Side-chain requirements of a nanobody against a DUF4440 domain-containing protein

The site on this DUF4440 domain-containing protein poses a mixed chemical problem. A binder must cover aromatic and aliphatic side chains while also supplying hydrogen-bond partners for an exposed strand, an arginine and a small acidic loop. Every structure and effect described here is computed, not measured.

The target sequence is: MGKDVTTGTGDDVQADILAIHEQWSTAIVSNDAERIGRFMADDWVIVSDSGITSKEQFLSIIQSGELTHSTFDRVNDARVRTYGDTAVLTARLTNTAHYRGRQFDADEWTTDVFVRRNGRWLCVLSHITAAATP

The starting nanobody sequence is: QVQLVESGGGLVQAGGSLRLSCAASGSISSVNSWGWYRQAPGKQRELVAAINNSGTTNYADSVKGRFTISRDNAKNTVYLQMNSLKPGDTAVYYCNLLTYRFYKIDDYWGQGTQVTVSS

Numbering is sequential along each chain and follows no antibody scheme. Replacements are always in the binder, and each round is compared with the baseline, the best design so far.

1. Ser33Asp and Leu98Asp replace residues that lie against target Arg102 and Phe104, the serine also hydrogen-bonding to the arginine. For predicted binding, the pair is strongly detrimental. No reliable pose emerges; burying two carboxylates beside an aromatic ring probably costs more than the arginine can repay.

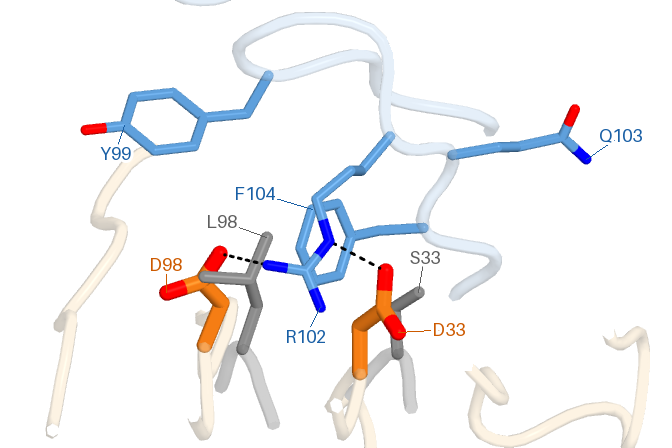
Ser33Asp and Leu98Asp near target Arg102 and Phe104, with old side chains gray, new ones orange and target residues blue. Here and below, any dashes link polar atoms that lie close in one sampled model; the text follows the consensus of the predictions, so the two can differ.

2. Asn32Met alters a residue grazing target Phe104, and Asn53Tyr one that hydrogen-bonds to the backbone of target Asp105. With both installed, the nanobody is predicted to be an inferior binder. Methionine adds no contact and tyrosine finds no steady partner, so the lost backbone bond is the likely cost.

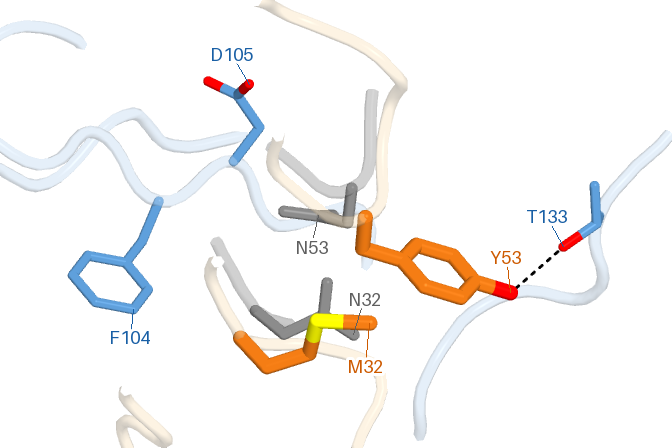
Asn53Tyr and Asn32Met near target Phe104 and Asp105.

3. Arg101Asp and Lys104Val change CDR3, where the arginine rests on target Ser50 and the lysine has no steady contact. They are expected to improve binding, and both enter the baseline. Aspartate hydrogen-bonds to target Ser48, Ser50 and the backbone of Asp49 and Ser50, while valine packs against Ser50. A short acceptor seems to suit this loop despite its acidity, although the credit is shared.

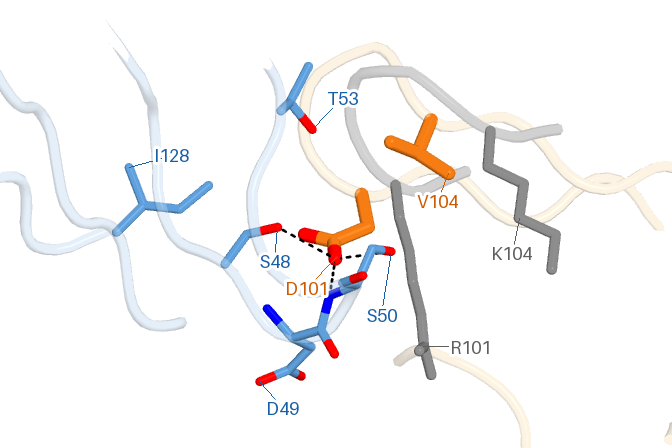
Arg101Asp and Lys104Val beside target Ser48, Asp49 and Ser50.

4. Asn96Thr, Tyr100Asp, Asp101Glu and Phe102Tyr come together. Asn96 bonds to target Arg102, and Asp101 to the Ser50 loop. Tyr100 covers target Leu67, Ala97 and Phe104 and bonds to His69, while Phe102 meets target Ile46, Phe58 and Ile128. For predicted binding, the set is highly detrimental. The pose becomes uncertain, with a charge in place of Tyr100's ring one plausible cause.

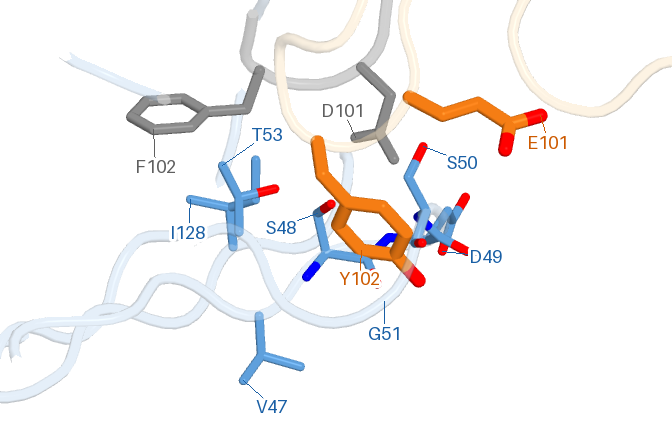
Phe102Tyr and Asp101Glu, laid onto the earlier pose, near target Ser48, Ser50 and Ile128.

5. Val31Thr, Ser33Asn and Tyr103Gly follow. Val31 touches target Phe104 and Ala106, Ser33 holds target Arg102, and Tyr103 spans target Phe58, Ile61, Ile62, Leu67 and His69. The variant is predicted to be a superior binder and becomes the baseline. Threonine preserves the packing, and asparagine adds a bond to the backbone of target Gln103. Glycine gives up most of the tyrosine's contacts, but may let the loop settle, since binder Phe102 now reaches target Phe72.

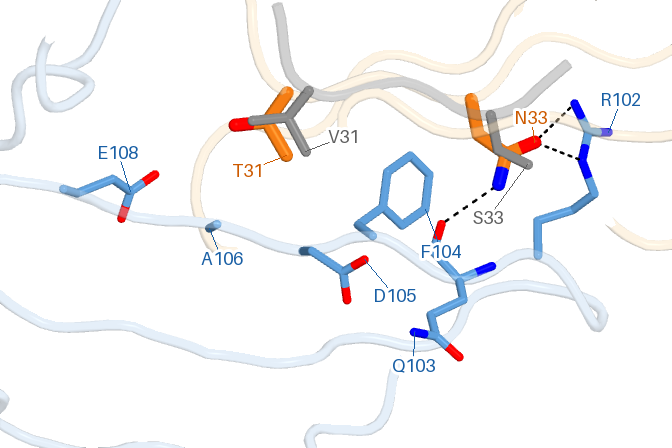
Ser33Asn and Val31Thr beside target Arg102, Gln103, Phe104 and Ala106.

6. Asn52Asp and Asn53Ile replace CDR2 amides bonded to target Gln103 and Asp105, while Leu98Ile alters a contact with target Tyr99, Arg102 and Phe104. They are expected to weaken binding greatly. Isoleucine 98 keeps its partners, but both CDR2 residues disengage. Neither new side chain donates hydrogen bonds, and the aspartate probably repels target Asp105.

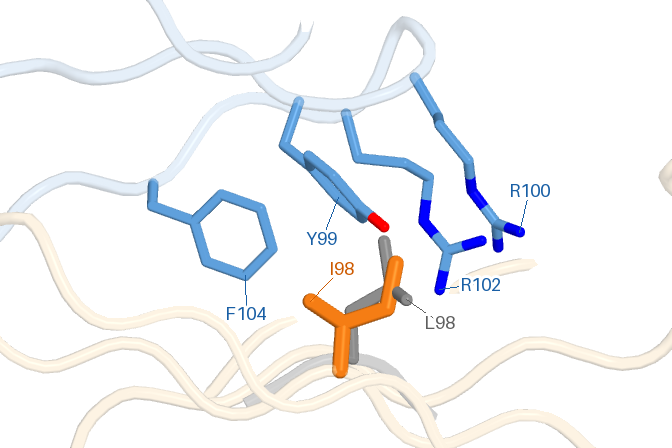
Leu98Ile among target Tyr99, Arg102 and Phe104.

7. Thr31Tyr, Asn32Ile and Thr99Tyr affect residues on or near target Phe104, and Phe102Ile replaces the ring against target Ile46, Phe58 and Phe72. For predicted binding, the combination is strongly detrimental. The new tyrosines bond to target Glu108 and Ser50, but position 31 leaves Phe104 and the binder's Ile102 misses Phe72. The added polar contacts apparently cannot offset lost aromatic packing.

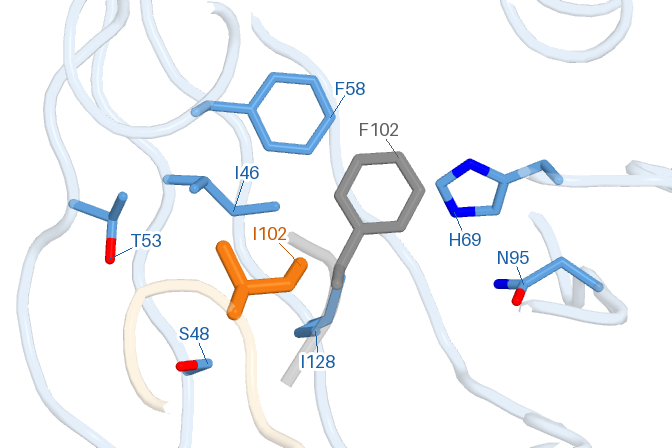
Phe102Ile near target Ile46, Thr53 and Phe58.

8. Gly35Ser, Asp101Glu and Val104Ile enlarge residues that respectively skim target Arg102, bond to the Ser50 loop, and pack on target Ser50 and Thr53. With these installed, the nanobody is predicted to be a far inferior binder. Serine bonds to the arginine and glutamate retains the loop, but isoleucine makes only glancing contacts and binder Phe102 leaves target Ile46. The extra length may displace CDR3.

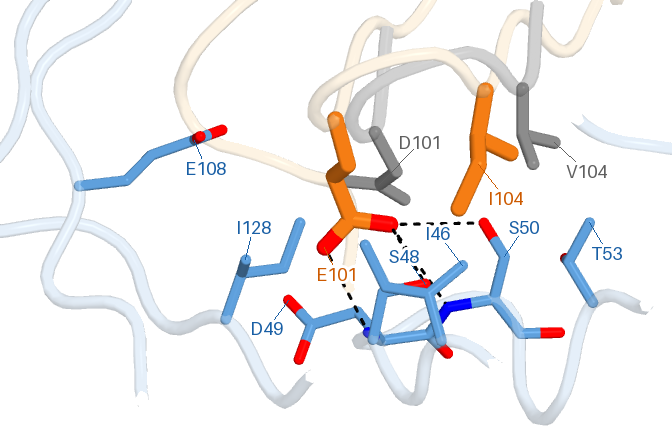
Asp101Glu and Val104Ile near target Ser48, Asp49, Ser50 and Thr53.

9. Asn32Ser, Asn33Ser and Leu98Val shorten residues around target Phe104, the latter two also lying against target Arg102. They are expected to weaken binding. Positions 33 and 98 both stop packing on the arginine, and the bond from 33 to target Gln103 disappears. Valine may be too short for this space.

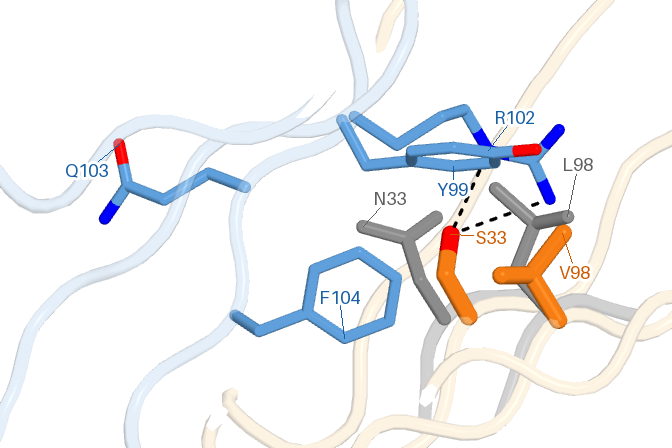
Asn33Ser and Leu98Val near target Tyr99, Arg102 and Phe104.

10. Asn33Ser again alters the partner of target Arg102 and Gln103, now with Trp34Arg and Thr99Asp, at positions that only brush target Arg102 and Phe104. For predicted binding, the set is detrimental. Serine holds the arginine but not Gln103, and neither new charge finds a partner. Removing a tryptophan that usually lies in the nanobody core may also unsettle the loops.

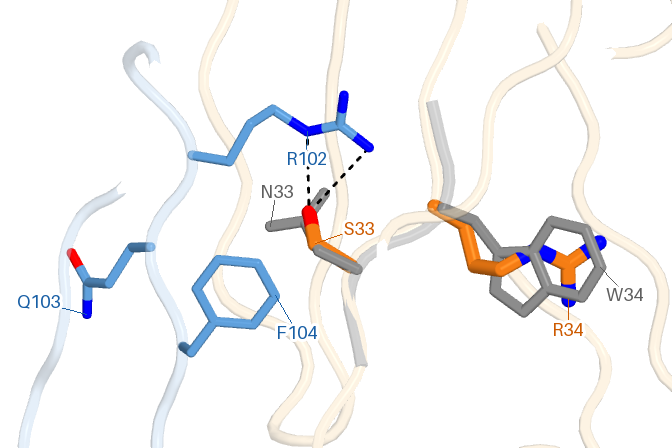
Asn33Ser and Trp34Arg near target Arg102, Gln103 and Phe104.

11. Asn96Val, Leu98Val and Tyr100Phe change residues that respectively bond to target Arg102, pack around it, and bond to target His69. The variant is predicted to be a much inferior binder. Its placement is unreliable, perhaps because two hydrogen-bonding groups vanish as the leucine shrinks.

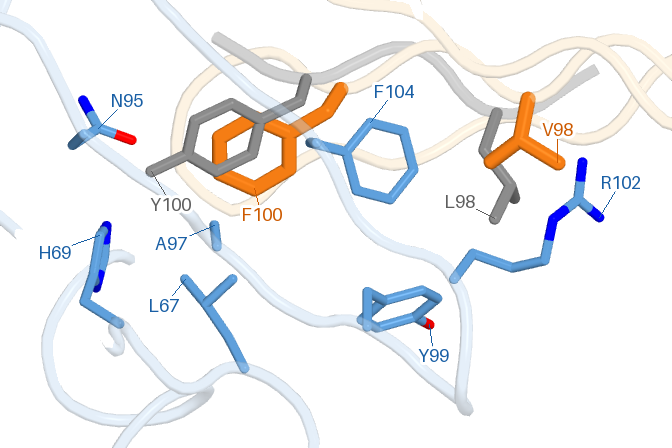
Tyr100Phe and Leu98Val near target His69, Arg102 and Phe104.

12. Ser29Asn changes a slight contact with target Asp49, while Leu98Phe and Tyr100Val replace two residues covering target Phe104. They are expected to weaken binding sharply. No dependable pose results, suggesting that a ring at 98 cannot stand in for the one removed at 100.

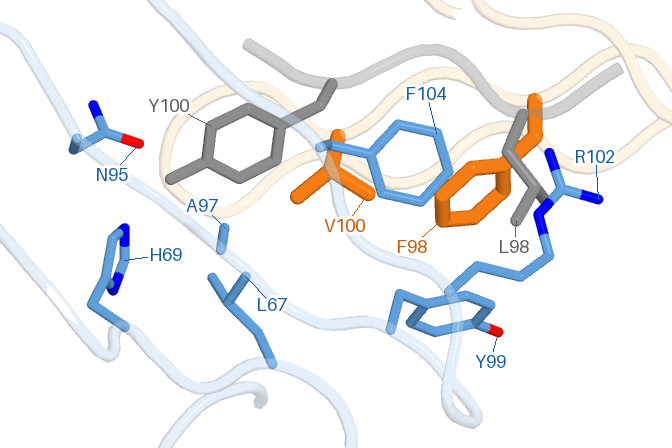
Tyr100Val and Leu98Phe near target Leu67, Tyr99 and Phe104.

13. Thr31Tyr and Phe102Leu alter packing on target Phe104 and on the Ile46, Phe58 and Phe72 cluster. Thr56Lys and Asp106Gln alter marginal contacts with target Asp105 and Ser50. For predicted binding, the four are highly detrimental. Lysine bonds to target Gln103, but tyrosine leaves Phe104 and leucine loses both cluster phenylalanines. As in round 7, lost aromatic contact is the likely cause.

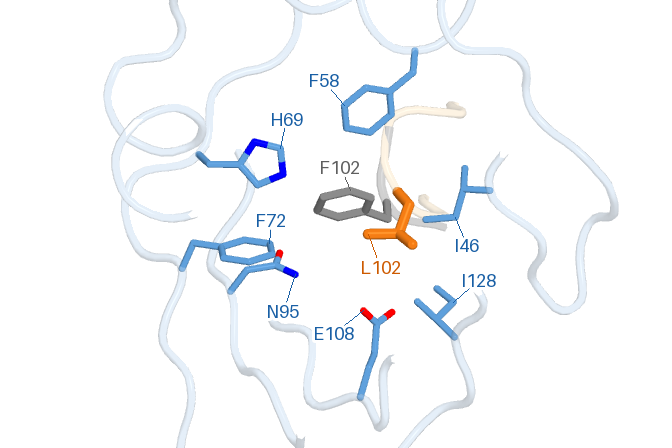
Phe102Leu near target Ile46, Phe58, Phe72 and Ile128.

14. Ser29Met, Gly35Lys and Ala50Glu enlarge residues at the edge of target Asp49 or Arg102, and Ser54Asn replaces a hydrogen-bond partner of target Asp105. With these installed, the nanobody is predicted to be a far inferior binder. The pose shifts and methionine meets Asp49, but binder positions 33 and 54 lose their bonds to Arg102 and Asp105. The long charged side chains, both without steady contacts, may crowd the arginine's place.

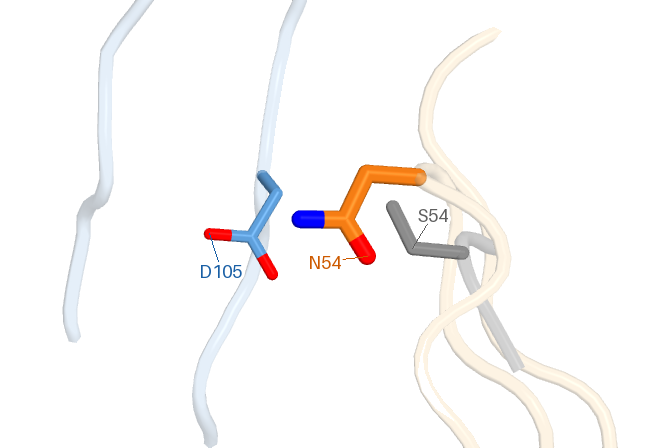
Ser54Asn beside target Asp105.

15. Asn32Tyr, Asn33Gln and Tyr100His alter neighbors of target Phe104, with Asn33 also bonded to target Arg102 and Tyr100 to target His69. They are expected to weaken binding severely. The complex cannot be placed with confidence, so crowding in CDR1 and poorer coverage by histidine remain conjectures.

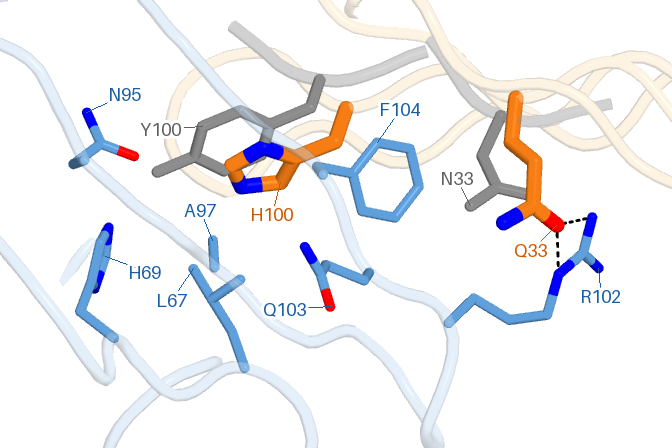
Tyr100His and Asn33Gln near target His69, Arg102 and Phe104.

16. Ser29Asp and Ala50Pro change light contacts with target Asp49 and Arg102, and Phe102Tyr adds a hydroxyl to the ring in the hydrophobic cluster. For predicted binding, the trio is detrimental. Tyrosine bonds to target Asn95 and Glu108 but leaves Phe72, while aspartate sits close to the like charge of Asp49. Either could account for the decline.

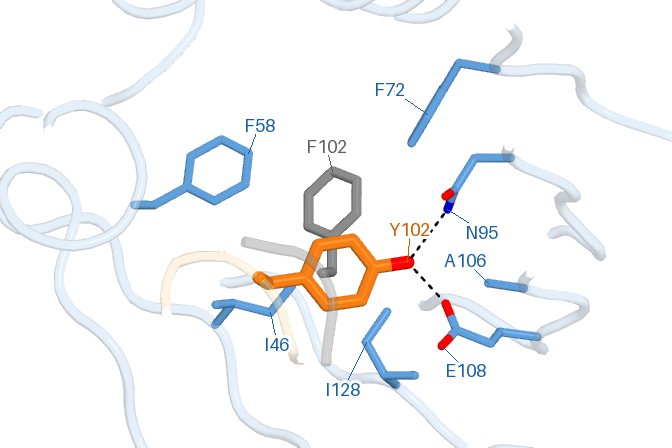
Phe102Tyr among target Phe58, Phe72, Asn95 and Glu108.

17. Ser29Leu, Asn33Ser, Asn58Ile and Asp106Gly are combined. Ser29 and Asp106 graze target Asp49 and Ser50, Asn33 bonds to target Arg102 and Gln103, and Asn58 has no steady partner. The variant is predicted to be a superior binder, and all four enter the baseline. Leucine packs on Asp49, serine keeps its bonds to Arg102, isoleucine brushes target Gly101, and glycine makes no steady contact. Because Asn33Ser also occurs in two losing rounds, the gain more plausibly comes from the other three.

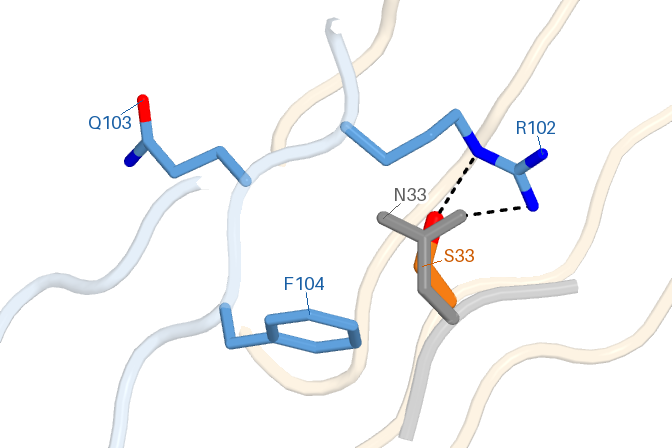
Asn33Ser beside target Arg102, Gln103 and Phe104.

18. Ile58Arg alters the light touch on target Gly101, Tyr100Val removes the ring reaching target Leu67, Ala97 and His69, and Ile105Met changes a contact with target Tyr99 and Phe104. They are expected to weaken binding. Arginine bonds to the Gly101 backbone and methionine extends to target Ile61 and Leu67. Valine, however, packs only on target Tyr99 and Phe104, and the lost reach and His69 bond probably outweigh these gains.

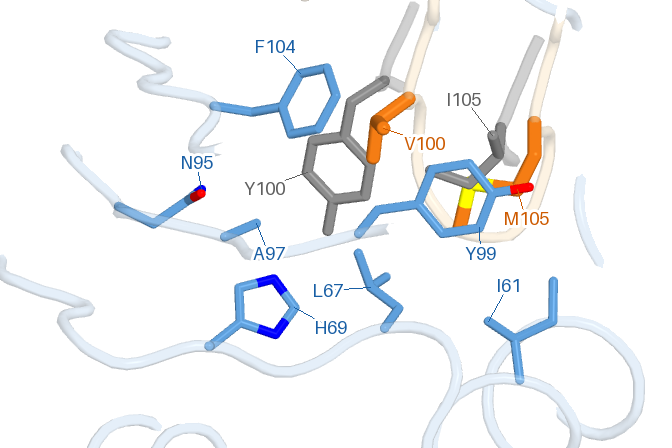
Tyr100Val and Ile105Met near target Leu67, His69, Tyr99 and Phe104.

The best design is that of round 17, with a confidently modelled interface and far better predicted binding than the start. It carries Ser29Leu, Val31Thr, Asn58Ile, Arg101Asp, Tyr103Gly, Lys104Val and Asp106Gly, with position 33 back at serine.

Its sequence is: QVQLVESGGGLVQAGGSLRLSCAASGSILSTNSWGWYRQAPGKQRELVAAINNSGTTIYADSVKGRFTISRDNAKNTVYLQMNSLKPGDTAVYYCNLLTYDFGVIGDYWGQGTQVTVSS

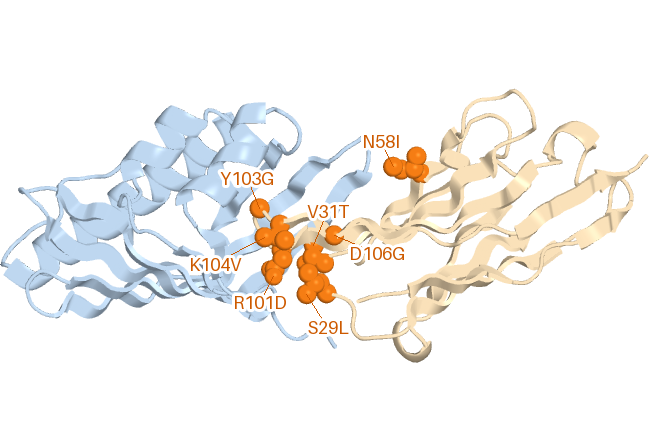
The final complex, with the target pale blue, the binder pale orange and side chains that differ from the start as orange spheres.

The predictions favor a binder that surrounds target Phe104 with a compact residue at 31, leucine at 98 and tyrosine at 100, whose hydroxyl can reach target His69. Phenylalanine at binder position 102 suits the target's Ile46, Phe58 and Phe72 cluster. Target Arg102 is best met by neutral hydrogen-bond partners: serine or asparagine at 33, Tyr37 and Asn96. The target's Gln103 to Asp105 strand pairs with binder Asn52, Asn53 and Ser54, and its Ser48 to Ser50 loop with aspartate at 101 and valine at 104.

Since replacements always come in groups, these individual preferences remain inferences. The predictions disfavor acids facing target Asp105 or Phe104, bulk at 31, long charged residues at 35 and 50, and lengthening at 101 and 104. They also argue against trading the rings at 100 and 102 for extra hydrogen bonds elsewhere.